# A designed minibinder on a tetratricopeptide repeat protein 32 from oysters

## The starting design and how it sits

The target was tetratricopeptide repeat protein 32 from Ostreidae, the oyster family, possibly as a single domain. Proteins of this class are built from paired helices that stack into a scaffold for binding other proteins. The binder was a minibinder of 82 residues. All structures and binding effects described here were computed by models, and none was measured in the laboratory.

Target sequence: MNLFIILGNRERSEKLALAFNNRGFLKYKAVDFDGAITDYTESLKLNTSSCITYYNRGTVLYRLSKFDDAIMDMKKALSLDPSFEPAQTGLRCAQQDRENKLKRGW

Starting binder sequence: MDEEELLRILLEIARLILERFRRDGDDEDTDIVDRAIDVGIRLLRSDDEDRISRLFQLIGFVFRLYFRFFGDDPDFFLYSAE

In silico complex, binder last:
Amino acid sequence: MNLFIILGNRERSEKLALAFNNRGFLKYKAVDFDGAITDYTESLKLNTSSCITYYNRGTVLYRLSKFDDAIMDMKKALSLDPSFEPAQTGLRCAQQDRENKLKRGW
Amino acid sequence: MDEEELLRILLEIARLILERFRRDGDDEDTDIVDRAIDVGIRLLRSDDEDRISRLFQLIGFVFRLYFRFFGDDPDFFLYSAE
Repeated sequence: MNLFIILGNRERSEKLALAFNNRGFLKYKAVDFDGAITDYTESLKLNTSSCITYYNRGTVLYRLSKFDDAIMDMKKALSLDPSFEPAQTGLRCAQQDRENKLKRGW
Repeated sequence: MDEEELLRILLEIARLILERFRRDGDDEDTDIVDRAIDVGIRLLRSDDEDRISRLFQLIGFVFRLYFRFFGDDPDFFLYSAE
């Protein structure tokens, strides 16, 4: 893994987006789900085309049972990289669990 | 400054990793990470022209220990590979 960041004015926002995503991931591993979502969201404000960050935020939303939001993020990740298998799996799981929740909400 | 915000975030990342090592890691690797963070803080306060580059190298080392020890998939981290 390469965490080297080249600092420049224009590229600074891209490197800051990387830092937010990485902090969000570590917060997720520490079970700080709200903090992770906040950091992923800040990352996406700075880099709107990060497949991995959309997937990461979708994963946390799925863990919070926010299935509509998770589906949206997983679909965005797949629109950026259709071959990204973790997002394919995440989308299926979120769709299935949303359907199961709707059936039981009766 | 943007540079200070980035460095603050990188140091917080290292501290989050240290917390994981204190909970789930062995004493030797935890001590290594703790010492690395201490060095990083001193680099930030120094007048060293290369302090930013050295801090990134130090944090990269801490990330490599994290992935090696805990086995998390590094593909979920964004990094400058371009």

In the starting model, the binder's helix 1 lay along a target helix. Its Leu6, Ile9, Ile13, Leu16 and Ile17 met a mostly greasy stripe made of the target's Leu16, Ala19, Phe20 and Leu26. The target's Arg23 interrupted that stripe and paired with the binder's Glu12, while the binder's Arg8 brought a like charge close to it. Helix 3 of the binder added Phe63 and Tyr66 against the target's Leu26. Beyond it, a loop placed Asp72 by the target's Lys29 and Phe76 by the target's Phe25 and Tyr55, and a short final strand set Leu78 on the target's Leu18. Helix 2 made no listed contact.

## Helix 1 along the target's leucine and arginine stripe

Trial 1 tested E12L, which was predicted to impair binding severely, so the starting design remained the baseline. Glu12 of the binder had packed against the target's Arg23 and formed a salt bridge with it. With leucine there, the model no longer settled on a reliable placement, so no new contacts could be read. The likely reason is charge: leucine cannot pair with an arginine.

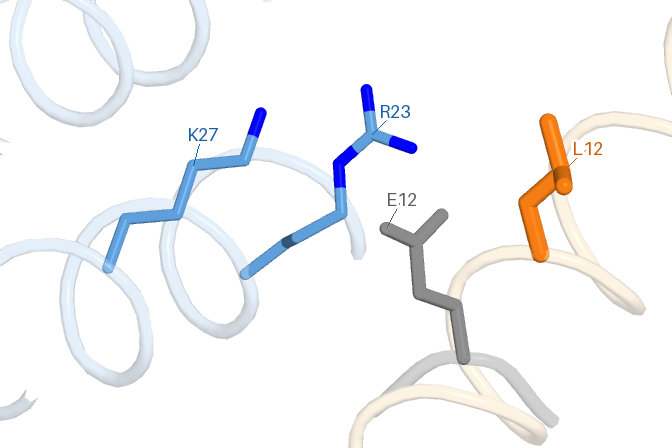
Close-up of E12L, with the old side chain in gray, the new one in orange, and the target's Arg23 and Lys27 in blue. Only one of the repeated predictions is pictured each time, with dashes for its possible hydrogen bonds; the text goes by what most predictions agree on, which may be fewer bonds.

Trial 2 tested L6K on the same baseline. The mutant was much less likely to bind, by the model, and was set aside. The binder's Leu6 had rested on the target's Leu16, one greasy side chain against another. The lysine version again had no dependable placement. A charged side chain probably suited that leucine poorly.

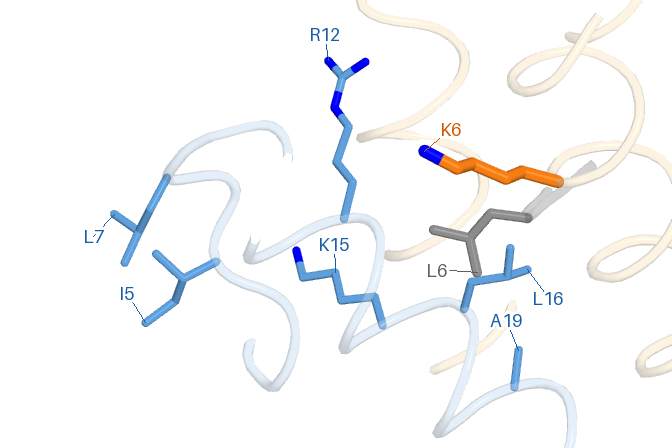
Close-up of L6K, with the target's Ile5, Leu7, Arg12, Lys15, Leu16 and Ala19.

Trial 3 tested I9V, a change that is expected to enhance affinity, and the mutant became the new baseline. Valine kept all of isoleucine's contacts, with the target's Ala19, Phe20 and Arg23. Elsewhere, the binder's Phe56 on helix 3 came to rest on the target's Leu18. Valine is slightly smaller, which may have eased the fit, but the contacts at position 9 itself do not explain the gain.

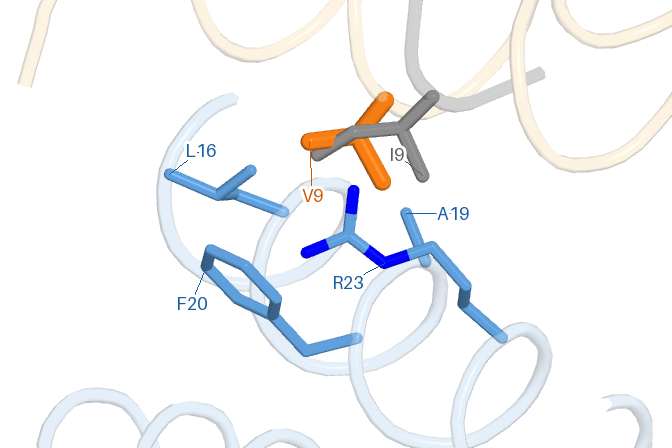
Close-up of I9V, with the target's Leu16, Ala19, Phe20 and Arg23.

## The closing strand and its neighbors

Trial 4 tested A81L, near the end of the binder's last strand. It was predicted to improve binding and was carried forward. Ala81 had made no lasting contact, whereas Leu81 packed on the target's Leu18, plausibly because a larger greasy side chain could reach it. The whole binder also moved. Val9 gained the target's Leu16, Asp75 formed a salt bridge with the target's Arg63, and Phe76 met the target's Val60. In exchange, Phe56 left the target's Leu18 and Asp72 left the target's Lys29. The gain therefore cannot be pinned on Leu81 alone.

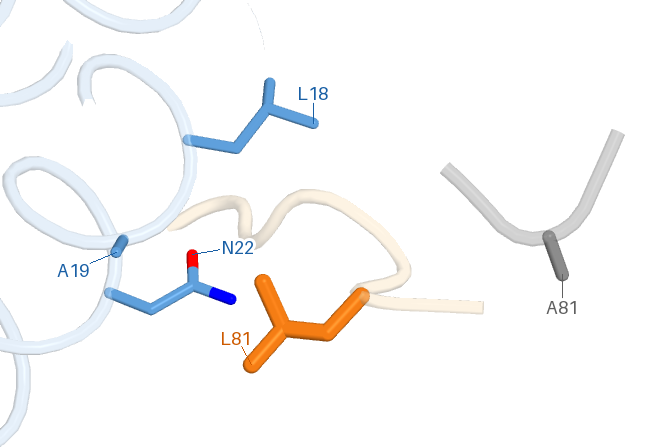
Close-up of A81L, with the old binder laid onto the new pose and the target's Leu18, Ala19 and Asn22.

Trial 5 combined F56M/L78Q/S80F. Together these mutations are expected to reduce affinity sharply, and the baseline stood. Before the change, the binder's Phe56 packed on the target's Lys15, Leu78 covered the target's Asn22 and Phe25, and Ser80 only grazed the target's Leu18. Afterward the model offered no trustworthy placement. Swapping Leu78 for a polar glutamine beside a phenylalanine is a plausible source of trouble, but this trial could not separate the three.

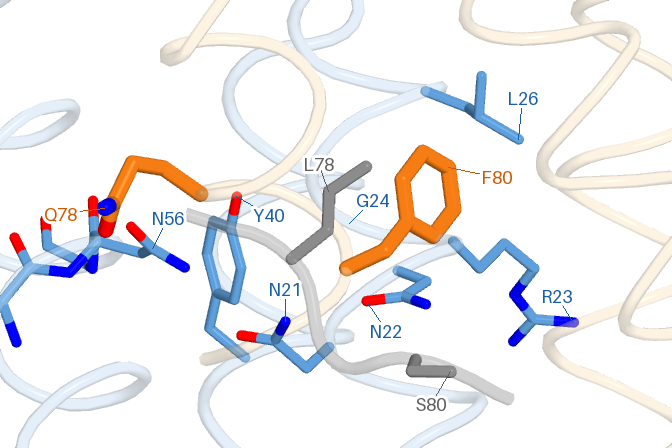
Close-up of L78Q and S80F, with the variant laid onto the earlier design's pose and the target's Asn21, Asn22, Arg23, Gly24, Leu26, Tyr40, Tyr55, Asn56 and Arg57.

## The middle of helix 1

Trial 6 tested I13E. By the model it was far less likely to bind, and it was not kept. Ile13 of the binder had sat among the target's Ala19, Arg23 and Leu26. Glutamate touched the same three residues and added the target's Asn22, yet the pose shifted. Phe56 lost the target's Lys15, Asp73 lost the target's Phe25, and the backbone hydrogen bond from Asp75 to the target's Tyr55 disappeared. Glutamate's charge next to alanine and leucine probably outweighed any attraction to Arg23.

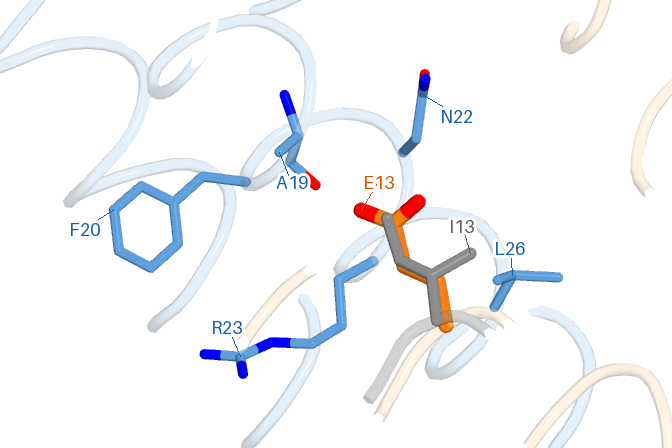
Close-up of I13E, with the target's Ala19, Asn22, Phe20, Arg23 and Leu26.

## The loop and the strand against asparagine and phenylalanine

Trial 7 combined D73K/S80M/L81Y, which was predicted to impair binding; the baseline did not change. Asp73, in the binder's loop, had packed on the target's Phe25 and formed a salt bridge with the target's Lys29. Lys73 held no lasting contact. Met80 packed on the target's Asn22, and Tyr81 kept Leu81's contact with the target's Leu18. The pose moved, costing Val9 its contact with the target's Leu16 and Phe76 its contacts with the target's Phe25 and Asn56. Reversing the charge opposite Lys29 is a likely contributor, though the mutations were not tested apart.

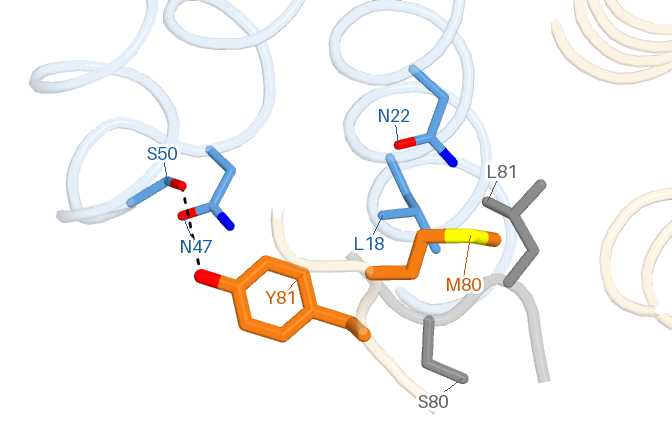
Close-up of L81Y and S80M, with the old binder laid onto the new pose and the target's Leu18, Asn22, Asn47 and Ser50.

Trial 8 tested S80F alone. It is expected to reduce affinity, and Ser80 was retained. Serine had only brushed the target's Leu18, while phenylalanine packed on the target's Asn22. That new contact came with a shifted pose: Asp73 lost the target's Phe25, Asp75 lost its salt bridge with the target's Arg63, and Tyr79 lost the target's Asn21. The bulk of the new ring may have disturbed these neighbors.

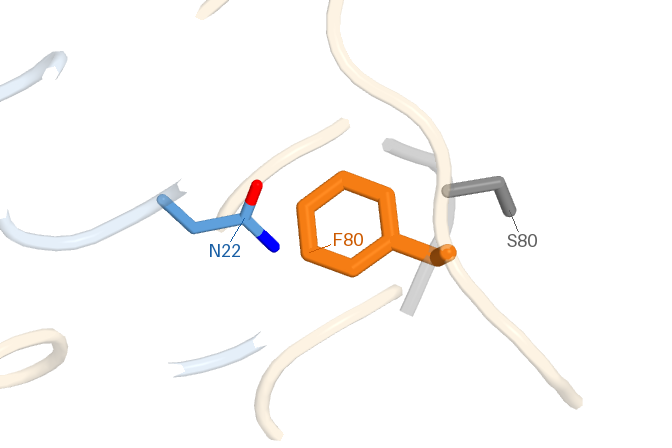
Close-up of S80F, with the target's Asn22.

Trial 9 tested L78Q alone and was predicted to impair binding by a wide margin, so Leu78 stayed. Leucine had packed on the target's Asn22 and Phe25; glutamine packed on the target's Ile52 instead. The binder shifted, and Val9 lost the target's Leu16 while Phe63 lost the target's Asn22 and Leu26. A polar side chain was probably a poor replacement for a greasy one beside Phe25.

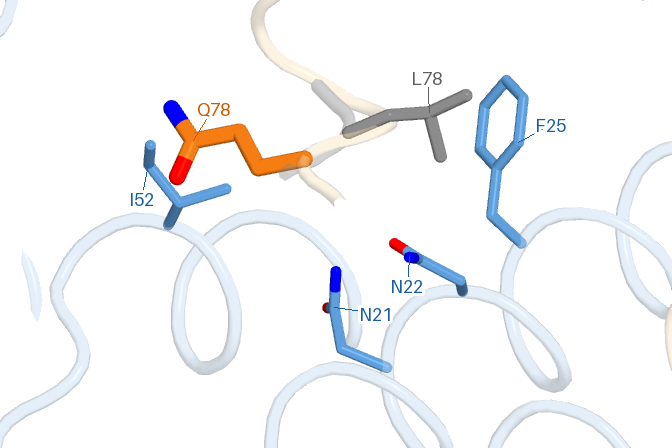
Close-up of L78Q, with the target's Asn21, Asn22, Phe25 and Ile52.

Trial 10 combined E3D/D29N/S80F. The trio was more likely to bind, by the model, and became the new baseline. At the start of helix 1, Glu3 had packed on the target's Arg12; Asp3 did so too and added a salt bridge. Position 29, in helix 2, had no lasting target contact before or after. Phe80 lightly touched the target's Phe4, Ile5 and Ile6, where Ser80 had grazed Leu18. The binder's Phe63 also gained the target's Phe25. The new charge pair may have helped, but no single mutation can take the credit. S80F had looked unfavorable alone, so its effect appears to depend on its surroundings.

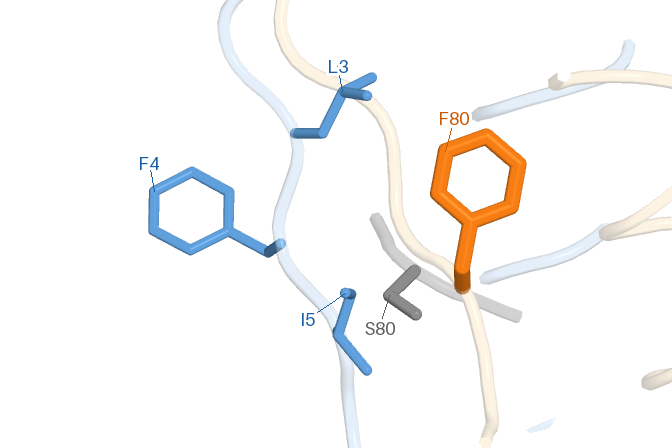
Close-up of S80F, with the target's Leu3, Phe4 and Ile5.

## Charged partners on helix 1 and the loop

Trial 11 tested E12Q, which is expected to reduce affinity; Glu12 was kept. Glutamine packed on the target's Arg23, as glutamate had, and formed a hydrogen bond with it, but the pose shifted. Like leucine at this position, glutamine lacks the negative charge that suits an arginine, which is the probable reason.

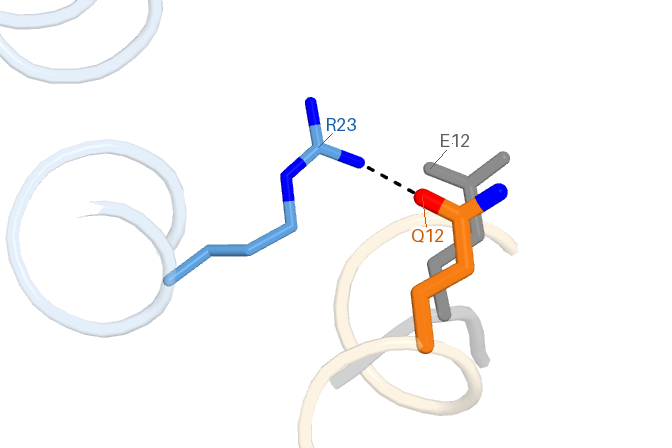
Close-up of E12Q, with the target's Arg23.

Trial 12 tested D75S in the binder's loop. It was predicted to impair binding and was dropped. Asp75 had made a salt bridge with the target's Arg63 and a backbone hydrogen bond to the target's Tyr55. Ser75 made neither, only grazing the target's Ile52. As the pose shifted, Asp72 gained a salt bridge with the target's Lys29 and Phe76 gained the target's Tyr55. Val9 lost the target's Leu16, Leu16 of the binder lost the target's Arg23, and Phe63 lost the target's Phe25. Loss of the negative charge facing Arg63 probably mattered.

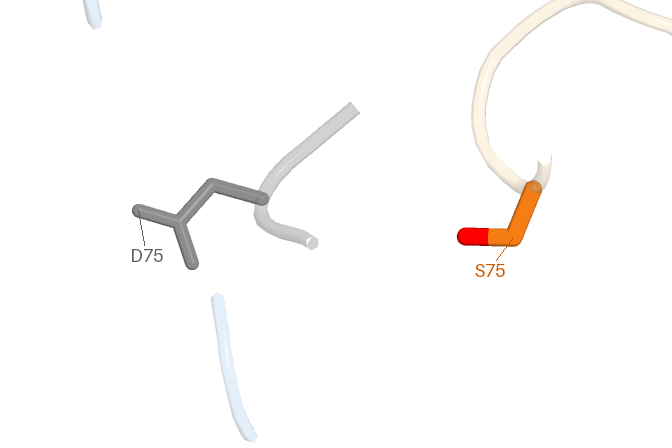
Close-up of D75S, with the old binder laid onto the new pose and no target residue close enough to be drawn.

## Helix 3 and combined changes

Trial 13 tested R68F on helix 3 and left predicted binding essentially unchanged, so the baseline stayed in place. Neither arginine nor phenylalanine held a lasting contact with the target, which fits the neutral result. The one recorded difference was that the binder's Leu16 lost its contact with the target's Arg23.

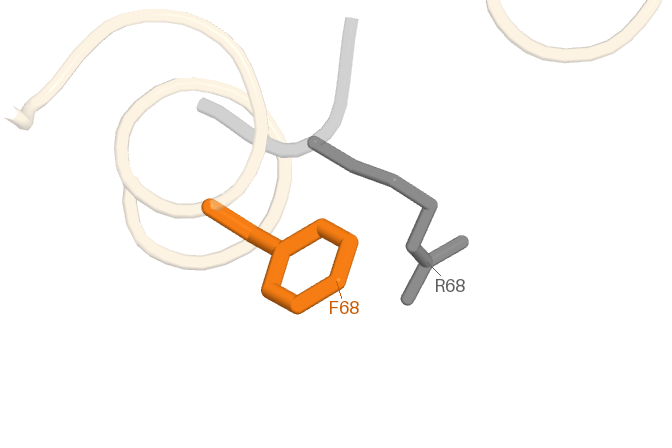
Close-up of R68F, with no target residue close enough to be drawn.

Trial 14 combined D24E/F56M/L78Q. The combination was less likely to bind, by the model, and was not adopted. Position 24 had no lasting contact with either residue, and Met56 preserved Phe56's packing on the target's Lys15. Gln78, however, lost Leu78's contacts with the target's Asn22 and Phe25, and Val9 lost the target's Leu16. The polar change at 78 is the likeliest burden, in keeping with L78Q alone, but this trial did not isolate it.

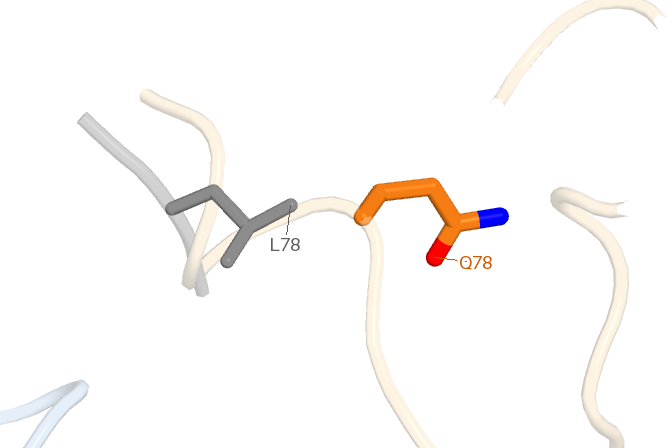
Close-up of L78Q, with the old binder laid onto the new pose and no target residue close enough to be drawn.

Trial 15 combined D3M/L16I/L78Y, which is expected to reduce affinity, and the baseline held. Met3 still packed on the target's Arg12 but lost aspartate's salt bridge. Ile16 kept the target's Leu26 and lost Arg23. Tyr78 only skimmed the target's Asn21, Asn22, Ile52 and Asn56, where Leu78 had packed on Asn22 and Phe25. Losing the charge opposite Arg12 may have contributed, but the three effects remain tangled.

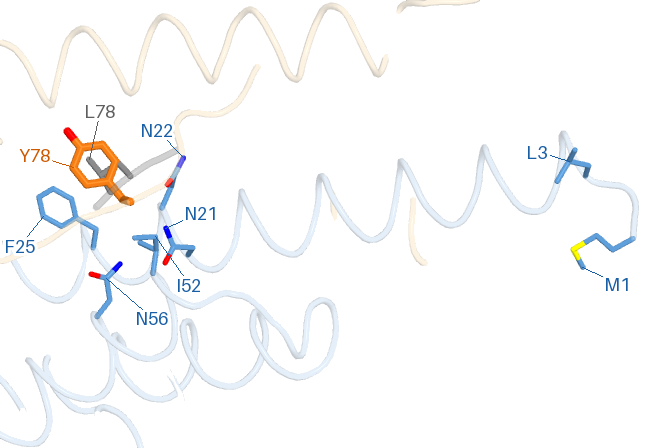
Close-up of L78Y, with the target's Met1, Leu3, Asn21, Asn22, Phe25, Ile52 and Asn56.

## The packed core of helices 1 and 3

Trial 16 tested V9F and was predicted to impair binding strongly, leaving Val9 in place. Phenylalanine packed on the same target residues as valine: Leu16, Ala19, Phe20 and Arg23. Nearby, the binder's Glu5 lost the target's Leu16, and Leu6 exchanged the target's Lys15 and Leu16 for Arg12. The larger ring probably crowded this part of the interface.

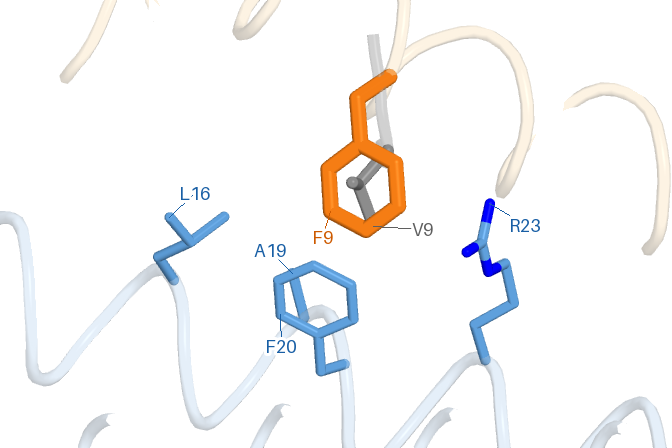
Close-up of V9F, with the target's Leu16, Ala19, Phe20 and Arg23.

Trial 17 tested Y66M on helix 3. It is expected to reduce affinity greatly, and Tyr66 was kept. Tyrosine had packed on the target's Leu26; methionine met both Leu26 and Asn22, but the pose shifted. Phe56 exchanged the target's Lys15 for Phe4, Phe76 gained the target's Tyr40, and Phe63 lost the target's Phe25 and Leu26. Methionine lacks tyrosine's aromatic ring, which may be why it was a poor substitute.

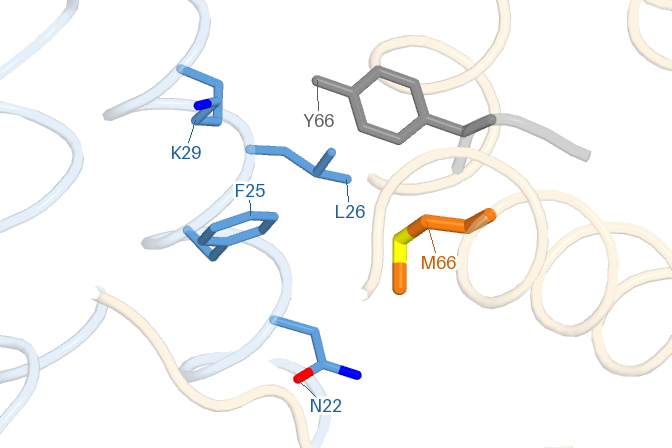
Close-up of Y66M, with the target's Asn22, Phe25, Leu26 and Lys29.

## The final design

The baseline left by trial 10 was the best design overall. It differed from the start by E3D/I9V/D29N/S80F/A81L and was predicted to bind far better, with a confidently modelled interface.

Final binder sequence: MDDEELLRVLLEIARLILERFRRDGDDENTDIVDRAIDVGIRLLRSDDEDRISRLFQLIGFVFRLYFRFFGDDPDFFLYFLE

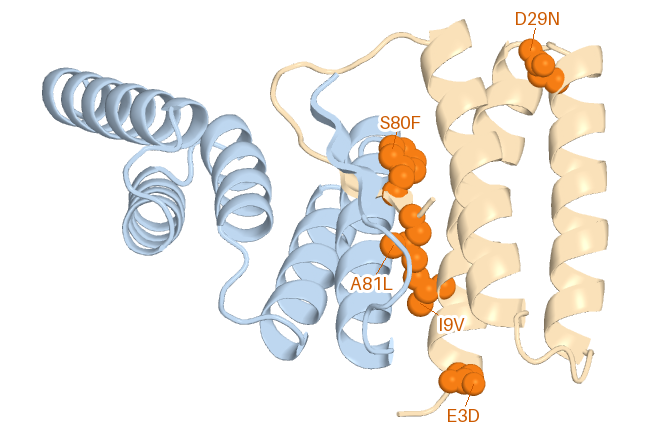
The whole final complex, with the target in pale blue, the binder in pale orange, and the side chains that differ from the start as orange spheres.

## What this target wants from a binder

The predictions favor a greasy face on helix 1 with a negative charge set into it. Leucine at position 6 and isoleucine at 13 suited the target's stripe of Leu16, Ala19 and Leu26, and a charged replacement at either was costly. Position 9 favored modest bulk: valine ranked above isoleucine, and phenylalanine ranked far below valine. Position 12 favored glutamate facing the target's Arg23, since neither leucine nor glutamine replaced it well.

On helix 3, tyrosine at 66 was clearly preferred to methionine. In the loop, aspartate at 75 suited the target's Arg63 better than serine did. Aspartate at 73, by the target's Lys29, and at 3, by the target's Arg12, also looked favorable, but both were changed only alongside other mutations.

On the closing strand, leucine at 78 was favored beside the target's Phe25, and glutamine alone was a poor substitute. Leucine at 81 improved on alanine by reaching the target's Leu18. Phenylalanine at 80 depended on context, so it is best judged together with its neighbors.

The predictions advise against placing charge on the greasy stripe, removing acids that face the target's arginines, or adding bulk at position 9. They also show that extra contacts are no guarantee: several variants gained one while the rest of the interface slipped.